# A nanobody against a bacterial DUF2442 protein

## The starting interface

We began with a 126-residue nanobody sitting against a bacterial DUF2442 domain-containing protein, mainly by way of its CDR3 loop. Every structure and verdict on binding here came from computation, with no experiment behind it.

The target sequence, which may be one domain of the protein: MLLSISKIDNLGAGKYLLTFNNGKSGTVDCTVLGNEEPAGVFNVLKQADFASKASLEHGTLTWPGELDVAPEYLYFLAFKAESDLQETFMAWGYRK

The starting nanobody: QVQLVESGGGLVQAGGSLRLSCAVSGRTQIVLAVGWFRQAPGKEREFVATIRWSDGSTLYADSVKGRFTISRDTAKNMVFLQMNSLKIEDTALYYCAVAHRFLRVRGGLESRYLYWGQGTQVTVSS

Backbone model:
């Protein structure tokens, strides 16, 4: 099954409750995505006002400027502490 | 952050060959693909070729198919563009660029590439 987001709930301040197509839900702070590209087009996500402007498009969060994020990475951010998912995250290349 | 340095450009006669190199450094774990784009004077930048970092699968623009070959050396973090049977219309500034594994800008193929080198000039004379 290709992972996708089926529902978003905007919690404000750049935070979202995400429901994935596998039935799991979790909270993500999208302002952390600005740290991935401190000098690039994604830097604006550090600003909570901008980060709160996402919509659900093509199965993922999308911001003004056509900026989006692979749903697997949002899943990683939401569930990164879950012990039963660590092998999945290693296979995706998001952790060692 | 990823840095890209192109090399191998120069002046060549039509029908000749050149090999471009792109050195990729920095946070290379975020690399999905490395591509080559080119821009001739007065024209929009256009796609040339791309190679997926994980499995080496490739895609070429129709205008270069059969003449250009993209390859990679993952141990050295290098990407190469072998350009054969060069034509005057291949004259351009050639850029290498990196597509990010999970941060994306939707749009045409070029918008998927977030990191760009400064370019290397290829000039094909008659």
């Amino acid at each position: 099954m290709l992972l996708s987001i089926s529902k978003i709930d905007n919690l404000g301040a750049g935070k979202y409750l995400l429901t994935f197509n596998n039935g799991k839900s979790g909270t993500v702070d999208c302002t952390v995505l600005g740290n991935e590209e401190p000098a690039g087009v994604f830097n604006v996500l550090k600003q909570a006002d901008f980060a709160s402007k996402a919509s659900l498009e093509h199965g993922t969060l999308t911001w003004p400027g056509e900026l989006d994020v692979a749903p697997e990475y949002l899943y990683f951010l939401a569930f990164k502490a879950e012990s039963d998912l660590q092998e999945t995250f290693m296979a995706w290349g998001y952790r060692k | 952050q990823v840095q890209l340095v192109e090399s191998g450009g120069g002046l060549v006669q039509a029908g000749g060959s050149l090999r471009l190199s792109c050195a990729v450094s920095g946070r290379t774990q975020i690399v999905l693909a490395v591509g080559w784009f080119r821009q001739a004077p007065g024209k929009e930048r256009e796609f040339v070729a791309t190679i997926r970092w994980s499995d080496g699968s490739t895609l070429y623009a129709d205008s270069v198919k059969g003449r250009f070959t993209i390859s990679r050396d993952t141990a050295k973090n290098m990407v190469f563009l072998q350009m054969n049977s060069l034509k005057i219309e291949d004259t351009a500034l050639y850029y290498c660029a990196v597509a990010h594994r999970f941060l994306r800008v939707r749009g045409g193929l070029e918008s998927r590439y977030l990191y760009w080198g400064q370019g290397t000039q290829v000039t094909v004379s008659s």

Residues are numbered sequentially along each chain, not by an antibody scheme.

In CDR3, the binder's Arg101 hydrogen-bonded to the backbone of the target's Trp92, and Phe102 rested against the target's Glu36, Tyr73 and Tyr94. The binder's Leu103 lay on the target's Glu36, Glu37 and Phe42. Its Arg104 and Arg106 ran along a target strand, forming backbone hydrogen bonds and salt bridges with Asp68 and Glu66 respectively, and Arg106 also reached His58.

Further along the loop, the binder's Leu114 touched the target's Phe42, and Tyr115 packed against and hydrogen-bonded to the target's Glu37. From CDR1, Arg27 made a salt bridge and a hydrogen bond with the target's Glu36.

In each round, a script made a mutation in the best design so far, the incumbent, and the variant was compared with it.

## The CDR3 loop and its flanks

In round 1, with the binder's Phe102→Trp, predicted binding improved. Tryptophan kept the same target partners, packing against Glu36, Tyr73 and Tyr94 while its backbone hydrogen-bonded to that of Ala70. Elsewhere, the binder's Arg106 moved its salt bridge from the target's Glu66 to Asp68, and Arg27 lost its hydrogen bond to the Glu36 backbone. The larger ring may have covered the two tyrosines more fully, though the contacts alone did not establish that. This variant became the incumbent.

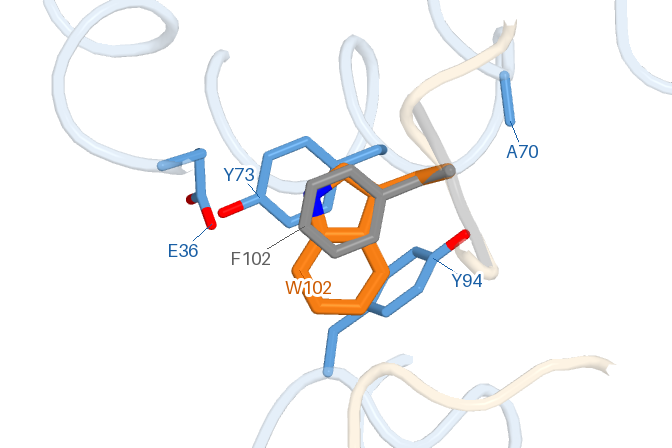
Phe102→Trp beside the target's Glu36, Ala70, Tyr73 and Tyr94, with the old side chain gray, the new one orange and target residues blue. Only one of the repeated predictions is pictured each time, with dashes for its possible hydrogen bonds; the text goes by what most predictions agree on, which may be fewer bonds.

Round 2 brought Ala99→Gly, and the model suggested the binder might well bind far less avidly. The binder's Ala99, near the start of CDR3, had no lasting contact with the target, yet the variant could not be placed with confidence. Lost contacts therefore did not explain the result. Glycine allows a backbone much more freedom, so one possibility is that alanine helped hold the loop in shape. Ala99 stayed.

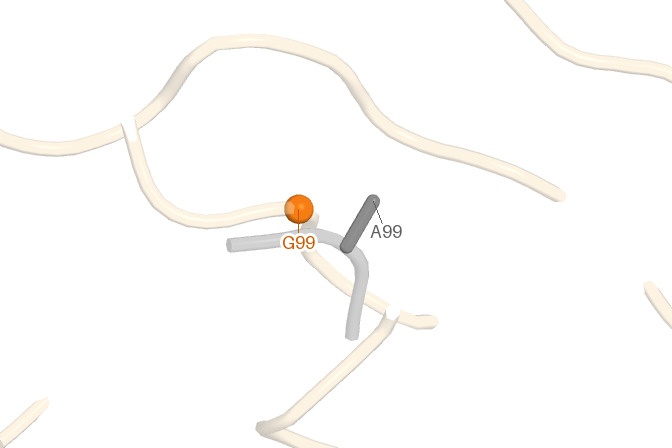
Ala99→Gly on the binder, with no target residue close enough to be drawn.

Round 3 put Tyr115→Arg on the binder, and predicted binding went sharply down against the incumbent. Tyrosine had been packing on the target's Glu37. One might expect arginine to pair with that acid, but it settled against Pro38, and the whole pose shifted.

The binder's His100 gained contact with the target's Pro38, and Arg101 with Tyr94. Meanwhile the binder's Trp102 came off Tyr94, Leu103 came off Glu36, and Arg27 lost its salt bridge. The tyrosine ring seemed to help seat the loop in a way a flexible cation could not, and it was retained.

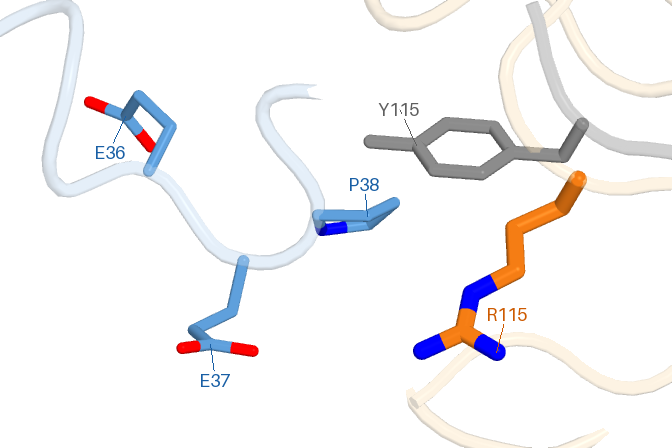
Tyr115→Arg near the target's Glu36, Glu37 and Pro38.

In round 4, the binder with Arg101→Leu was expected to bind the target more avidly than the incumbent. Arginine had offered a hydrogen bond to the backbone of the target's Trp92. Leucine gave that up and packed against Gly93 and Tyr94, in the loop just beyond. Glycine leaves its backbone accessible and tyrosine presents a broad ring, so this patch plausibly rewarded a well-fitted nonpolar side chain more than a single polar bond. The new incumbent carried Phe102→Trp + Arg101→Leu.

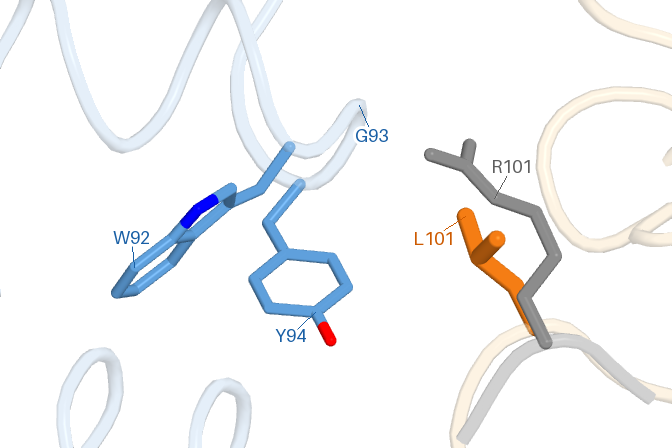
Arg101→Leu beside the target's Trp92, Gly93 and Tyr94.

## The surfaces around the target's Glu37, Phe42 and Tyr94

With Leu103→Phe present in round 5, the binder's predicted hold on the target stayed about the same. In the incumbent, leucine packed on the target's Glu36 and Phe42. Phenylalanine kept both and extended to Leu33, Glu37 and Val69, while the binder's His100 and Trp102 gained hydrogen bonds to Glu37 and Glu36 respectively.

There were losses too. The binder's Arg27 gave up its salt bridge, Trp102 stopped packing on Glu36, and Tyr115 stopped packing on Glu37. The larger ring apparently gained ground at its neighbours' expense, so the incumbent kept Leu103.

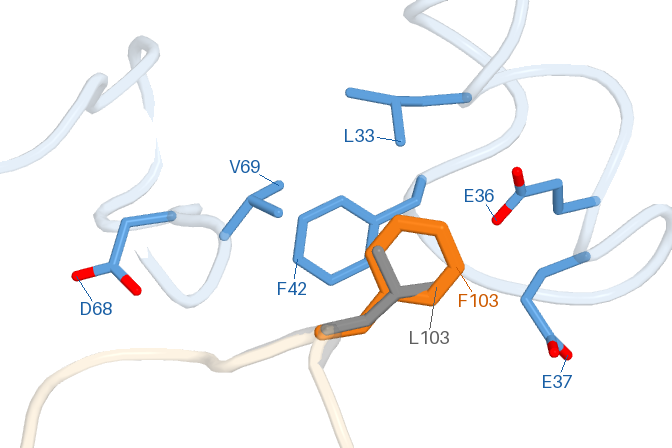
Leu103→Phe among the target's Leu33, Glu36, Glu37, Phe42, Asp68 and Val69.

In round 6, on Leu101→Ile, predicted binding suffered badly. The binder's leucine had lain against the target's Gly93 and Tyr94, whereas the isoleucine variant gave no reliable docking arrangement. These two residues have the same atoms, but isoleucine branches at the carbon next to the backbone. That early branch may have crowded the loop or left the side chain unable to lie against the target as leucine did. Leu101 remained.

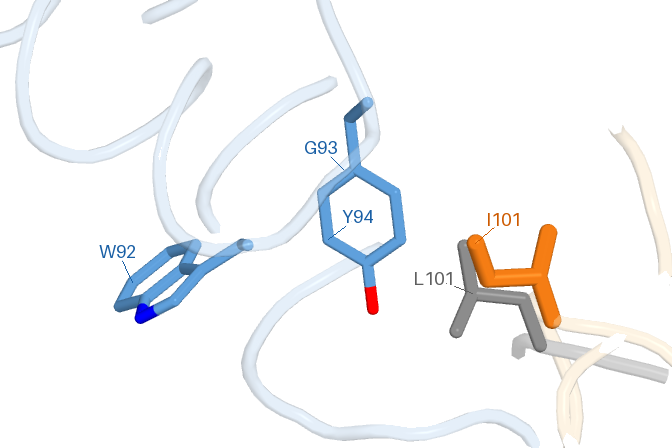
Leu101→Ile beside the target's Trp92, Gly93 and Tyr94.

With Tyr115→Gly in round 7, the predictions pointed to a much less avid binder. In this incumbent, the binder's Tyr115 both packed on the target's Glu37 and hydrogen-bonded to it. Glycine has no side chain for either job, and no convincing complex emerged. Added backbone flexibility could also have contributed. The mutation was dropped.

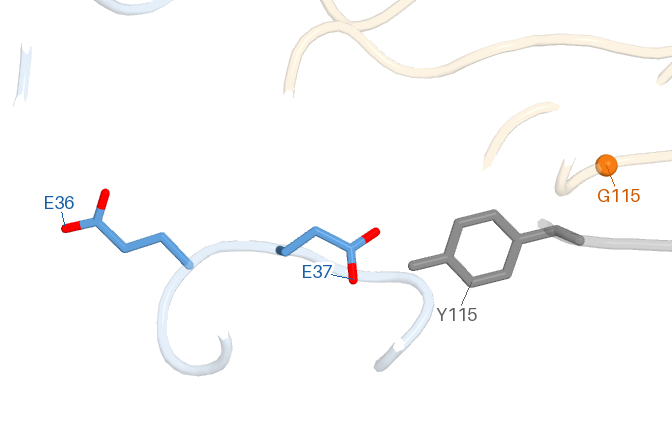
Tyr115→Gly near the target's Glu36 and Glu37.

Round 8 placed Leu103→Ile on the binder, and computed binding fell far below the incumbent's. Leucine had fitted against the target's Glu36 and Phe42, both in helices, but with isoleucine the binder's position became uncertain. Phenylalanine had been tolerated here, so the extra bulk of a ring was evidently easier to accommodate than this change of shape. As at position 101, branching beside the backbone was a plausible cause. Leu103 was kept.

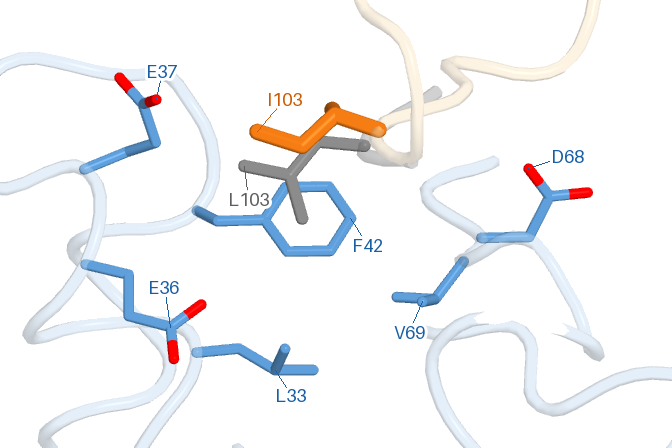
Leu103→Ile among the target's Leu33, Glu36, Glu37, Phe42, Asp68 and Val69.

In round 9, the binder with Leu103→Met was expected to bind less avidly than the incumbent. Methionine preserved the packing on the target's Glu36 and Phe42 and added Leu33, so the contacts did not account for the decline. Leucine and phenylalanine both branch at the second carbon of the side chain, whereas methionine is unbranched and flexible. It may have filled the space less snugly, or cost more to hold still. The incumbent stood.

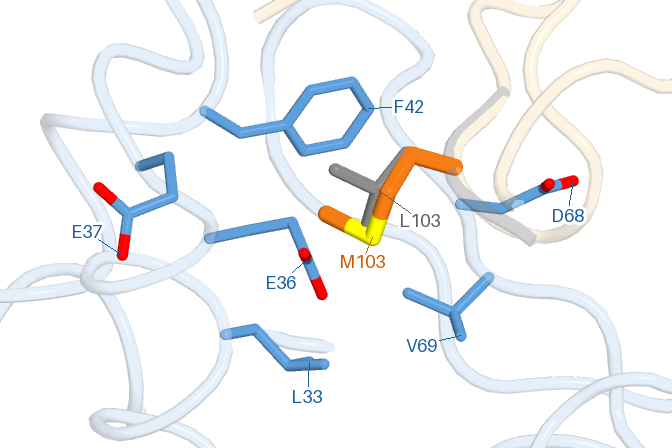
Leu103→Met among the target's Leu33, Glu36, Glu37, Phe42, Asp68 and Val69.

Once Tyr115→Ser was present in round 10, the binder's modelled hold loosened greatly. Tyrosine's packing and hydrogen bond with the target's Glu37 gave way to a variant with no dependable placement. Serine keeps a hydroxyl but holds it much closer to the backbone, with no ring to pack. Taken with arginine and glycine, this suggested that the site needed tyrosine's flat surface and reach together. Tyr115 stayed.

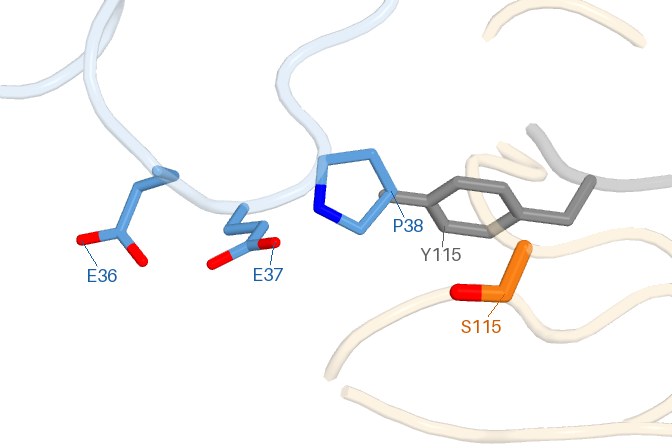
Tyr115→Ser near the target's Glu36, Glu37 and Pro38.

## The target's Asp68 strand and the neighbouring tyrosines

In round 11, on Arg104→Asn, predicted binding suffered heavily. The binder's Arg104 had packed against the target's Asp68, formed a salt bridge with it and joined it backbone to backbone. With asparagine, the model could not settle on a complex. A short, neutral amide cannot make that salt bridge, and the backbone pairing may have depended on the side chain's support. Arg104 was retained.

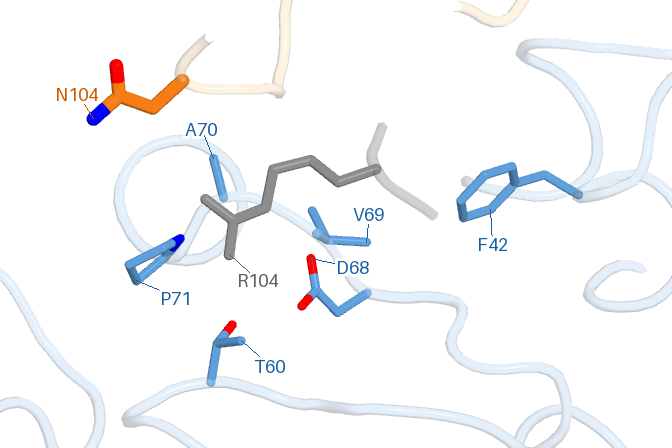
Arg104→Asn, laid onto the earlier design's pose, near the target's Phe42, Thr60, Asp68, Val69, Ala70 and Pro71.

With Trp102→Ile in round 12, the binder looked likely to bind far less avidly. Isoleucine kept the backbone hydrogen bond to the target's Ala70 and still touched Tyr73 and Tyr94, but it no longer packed on Glu36. The binder's Val105 gained contact with the target's Phe42, evidently without making up the difference. Both phenylalanine and tryptophan had spanned from Glu36 to the tyrosines, which suggested that this site favored a broad aromatic face. Trp102 remained.

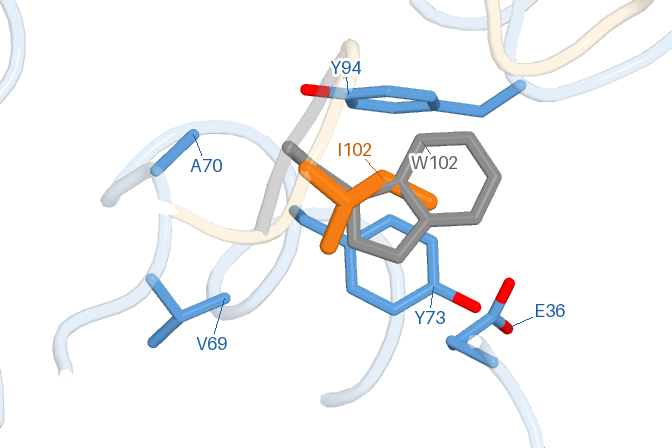
Trp102→Ile beside the target's Glu36, Val69, Ala70, Tyr73 and Tyr94.

Round 13 put Arg104→Glu on the binder, and predicted binding dropped steeply against the incumbent. Where arginine had paired with the target's Asp68, glutamate would bring one negative charge toward another. No trustworthy arrangement was found. Repulsion may have added to the damage, but neutral asparagine had also fared very poorly, so losing arginine could have been enough. The mutation was set aside.

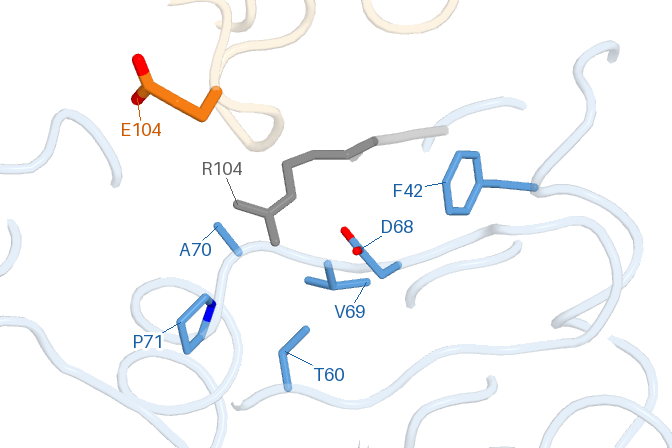
Arg104→Glu, laid onto the earlier design's pose, near the target's Phe42, Thr60, Asp68, Val69, Ala70 and Pro71.

In round 14, the binder with Leu101→Met was expected to bind about as avidly as the incumbent. Leucine had packed on the target's Gly93 and Tyr94, and methionine kept only the Tyr94 contact. That hinted that nonpolar contact with the tyrosine mattered most. Like leucine, and unlike isoleucine, methionine is slim next to the backbone, which may explain why it fitted. With no clear gain, Leu101 stayed.

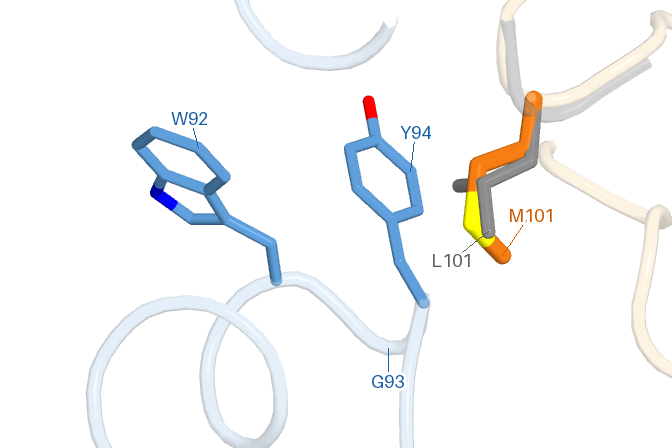
Leu101→Met beside the target's Trp92, Gly93 and Tyr94.

With Arg104→Ser present in round 15, the binder's computed hold loosened severely. Arginine's salt bridge and packing with the target's Asp68 were replaced by no confidently modelled interface at all. Serine can donate a hydrogen bond, but it has neither the length nor the charge of arginine. As with asparagine, polarity alone appeared insufficient, and the incumbent was unchanged.

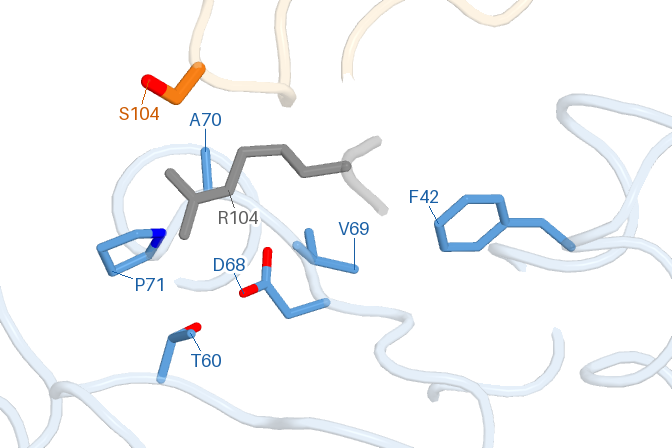
Arg104→Ser, laid onto the earlier design's pose, near the target's Phe42, Thr60, Asp68, Val69, Ala70 and Pro71.

In round 16, on Arg104→Phe, predicted binding suffered greatly. Phenylalanine offered bulk and a flat surface where the binder's arginine had lain along the target's Asp68, but the variant had no secure placement. Its ring cannot form a salt bridge and would be a poor cover for a carboxylate. Size alone did not seem to be what this position needed, and Arg104 was kept.

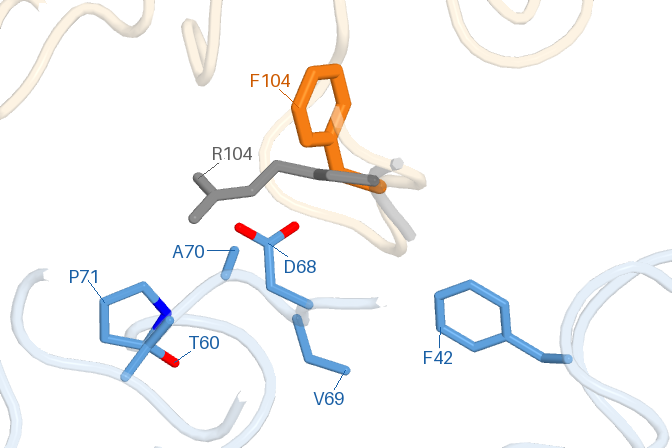
Arg104→Phe near the target's Phe42, Thr60, Asp68, Val69, Ala70 and Pro71.

With Arg104→Lys in round 17, the model indicated a far less avid binder. Lysine preserved the positive charge facing the target's Asp68 and much of the length, yet this variant also could not be docked with confidence. Arginine ends in a flat guanidinium group that can give paired hydrogen bonds to a carboxylate, while lysine ends in a compact amine. A need for that geometry would fit every replacement tried here. Arg104 remained.

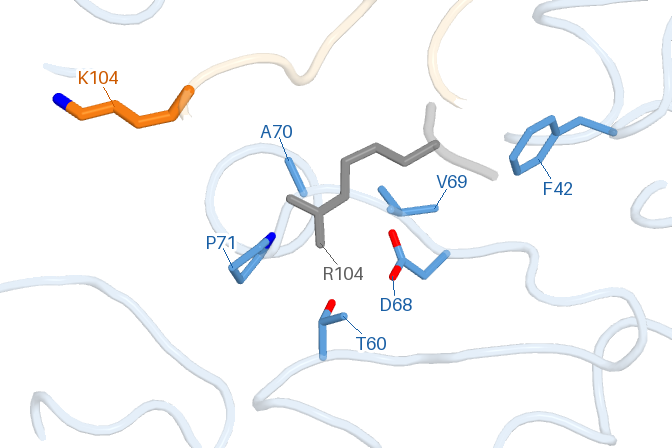
Arg104→Lys, laid onto the earlier design's pose, near the target's Phe42, Thr60, Asp68, Val69, Ala70 and Pro71.

## The interface as a whole

The best design overall was the incumbent from round 4, carrying Phe102→Trp + Arg101→Leu. Its predicted binding was far better than that of the start, although confidence in the modelled interface was only moderate.

Its sequence: QVQLVESGGGLVQAGGSLRLSCAVSGRTQIVLAVGWFRQAPGKEREFVATIRWSDGSTLYADSVKGRFTISRDTAKNMVFLQMNSLKIEDTALYYCAVAHLWLRVRGGLESRYLYWGQGTQVTVSS

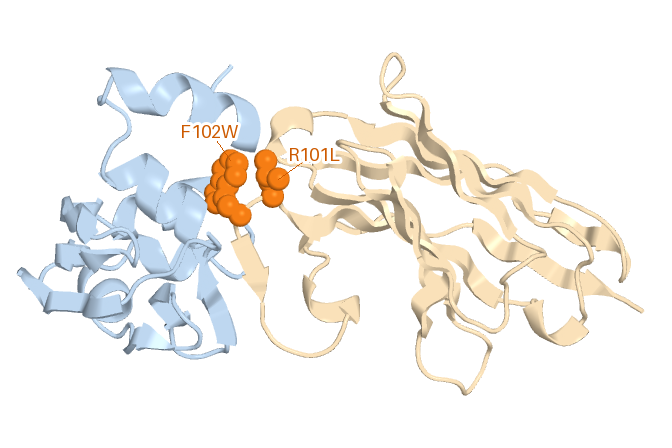
The whole final complex, with the target pale blue, the binder pale orange and the side chains that differ from the start as orange spheres.

So what did this target want? The predictions favored a CDR3 that combined nonpolar packing with a precise polar attachment to the target's strand. At binder position 101, they favored leucine or methionine against the target's Tyr94. At 102 they favored a large aromatic, preferably tryptophan, spanning the target's Glu36, Tyr73 and Tyr94. At 103, leucine or phenylalanine suited the target's Glu36 and Phe42, with methionine a weaker choice.

The predictions also favored keeping the binder's Arg104 against the target's Asp68 and its Tyr115 against Glu37. The binder's Arg27, Arg106 and Leu114 completed the interface, but they were never mutated, so their preferences remained unknown.

The things to avoid, by these predictions, were isoleucine at positions 101 to 103, glycine at 99, small or positively charged replacements for Tyr115, and any of the tested substitutes for Arg104, even lysine.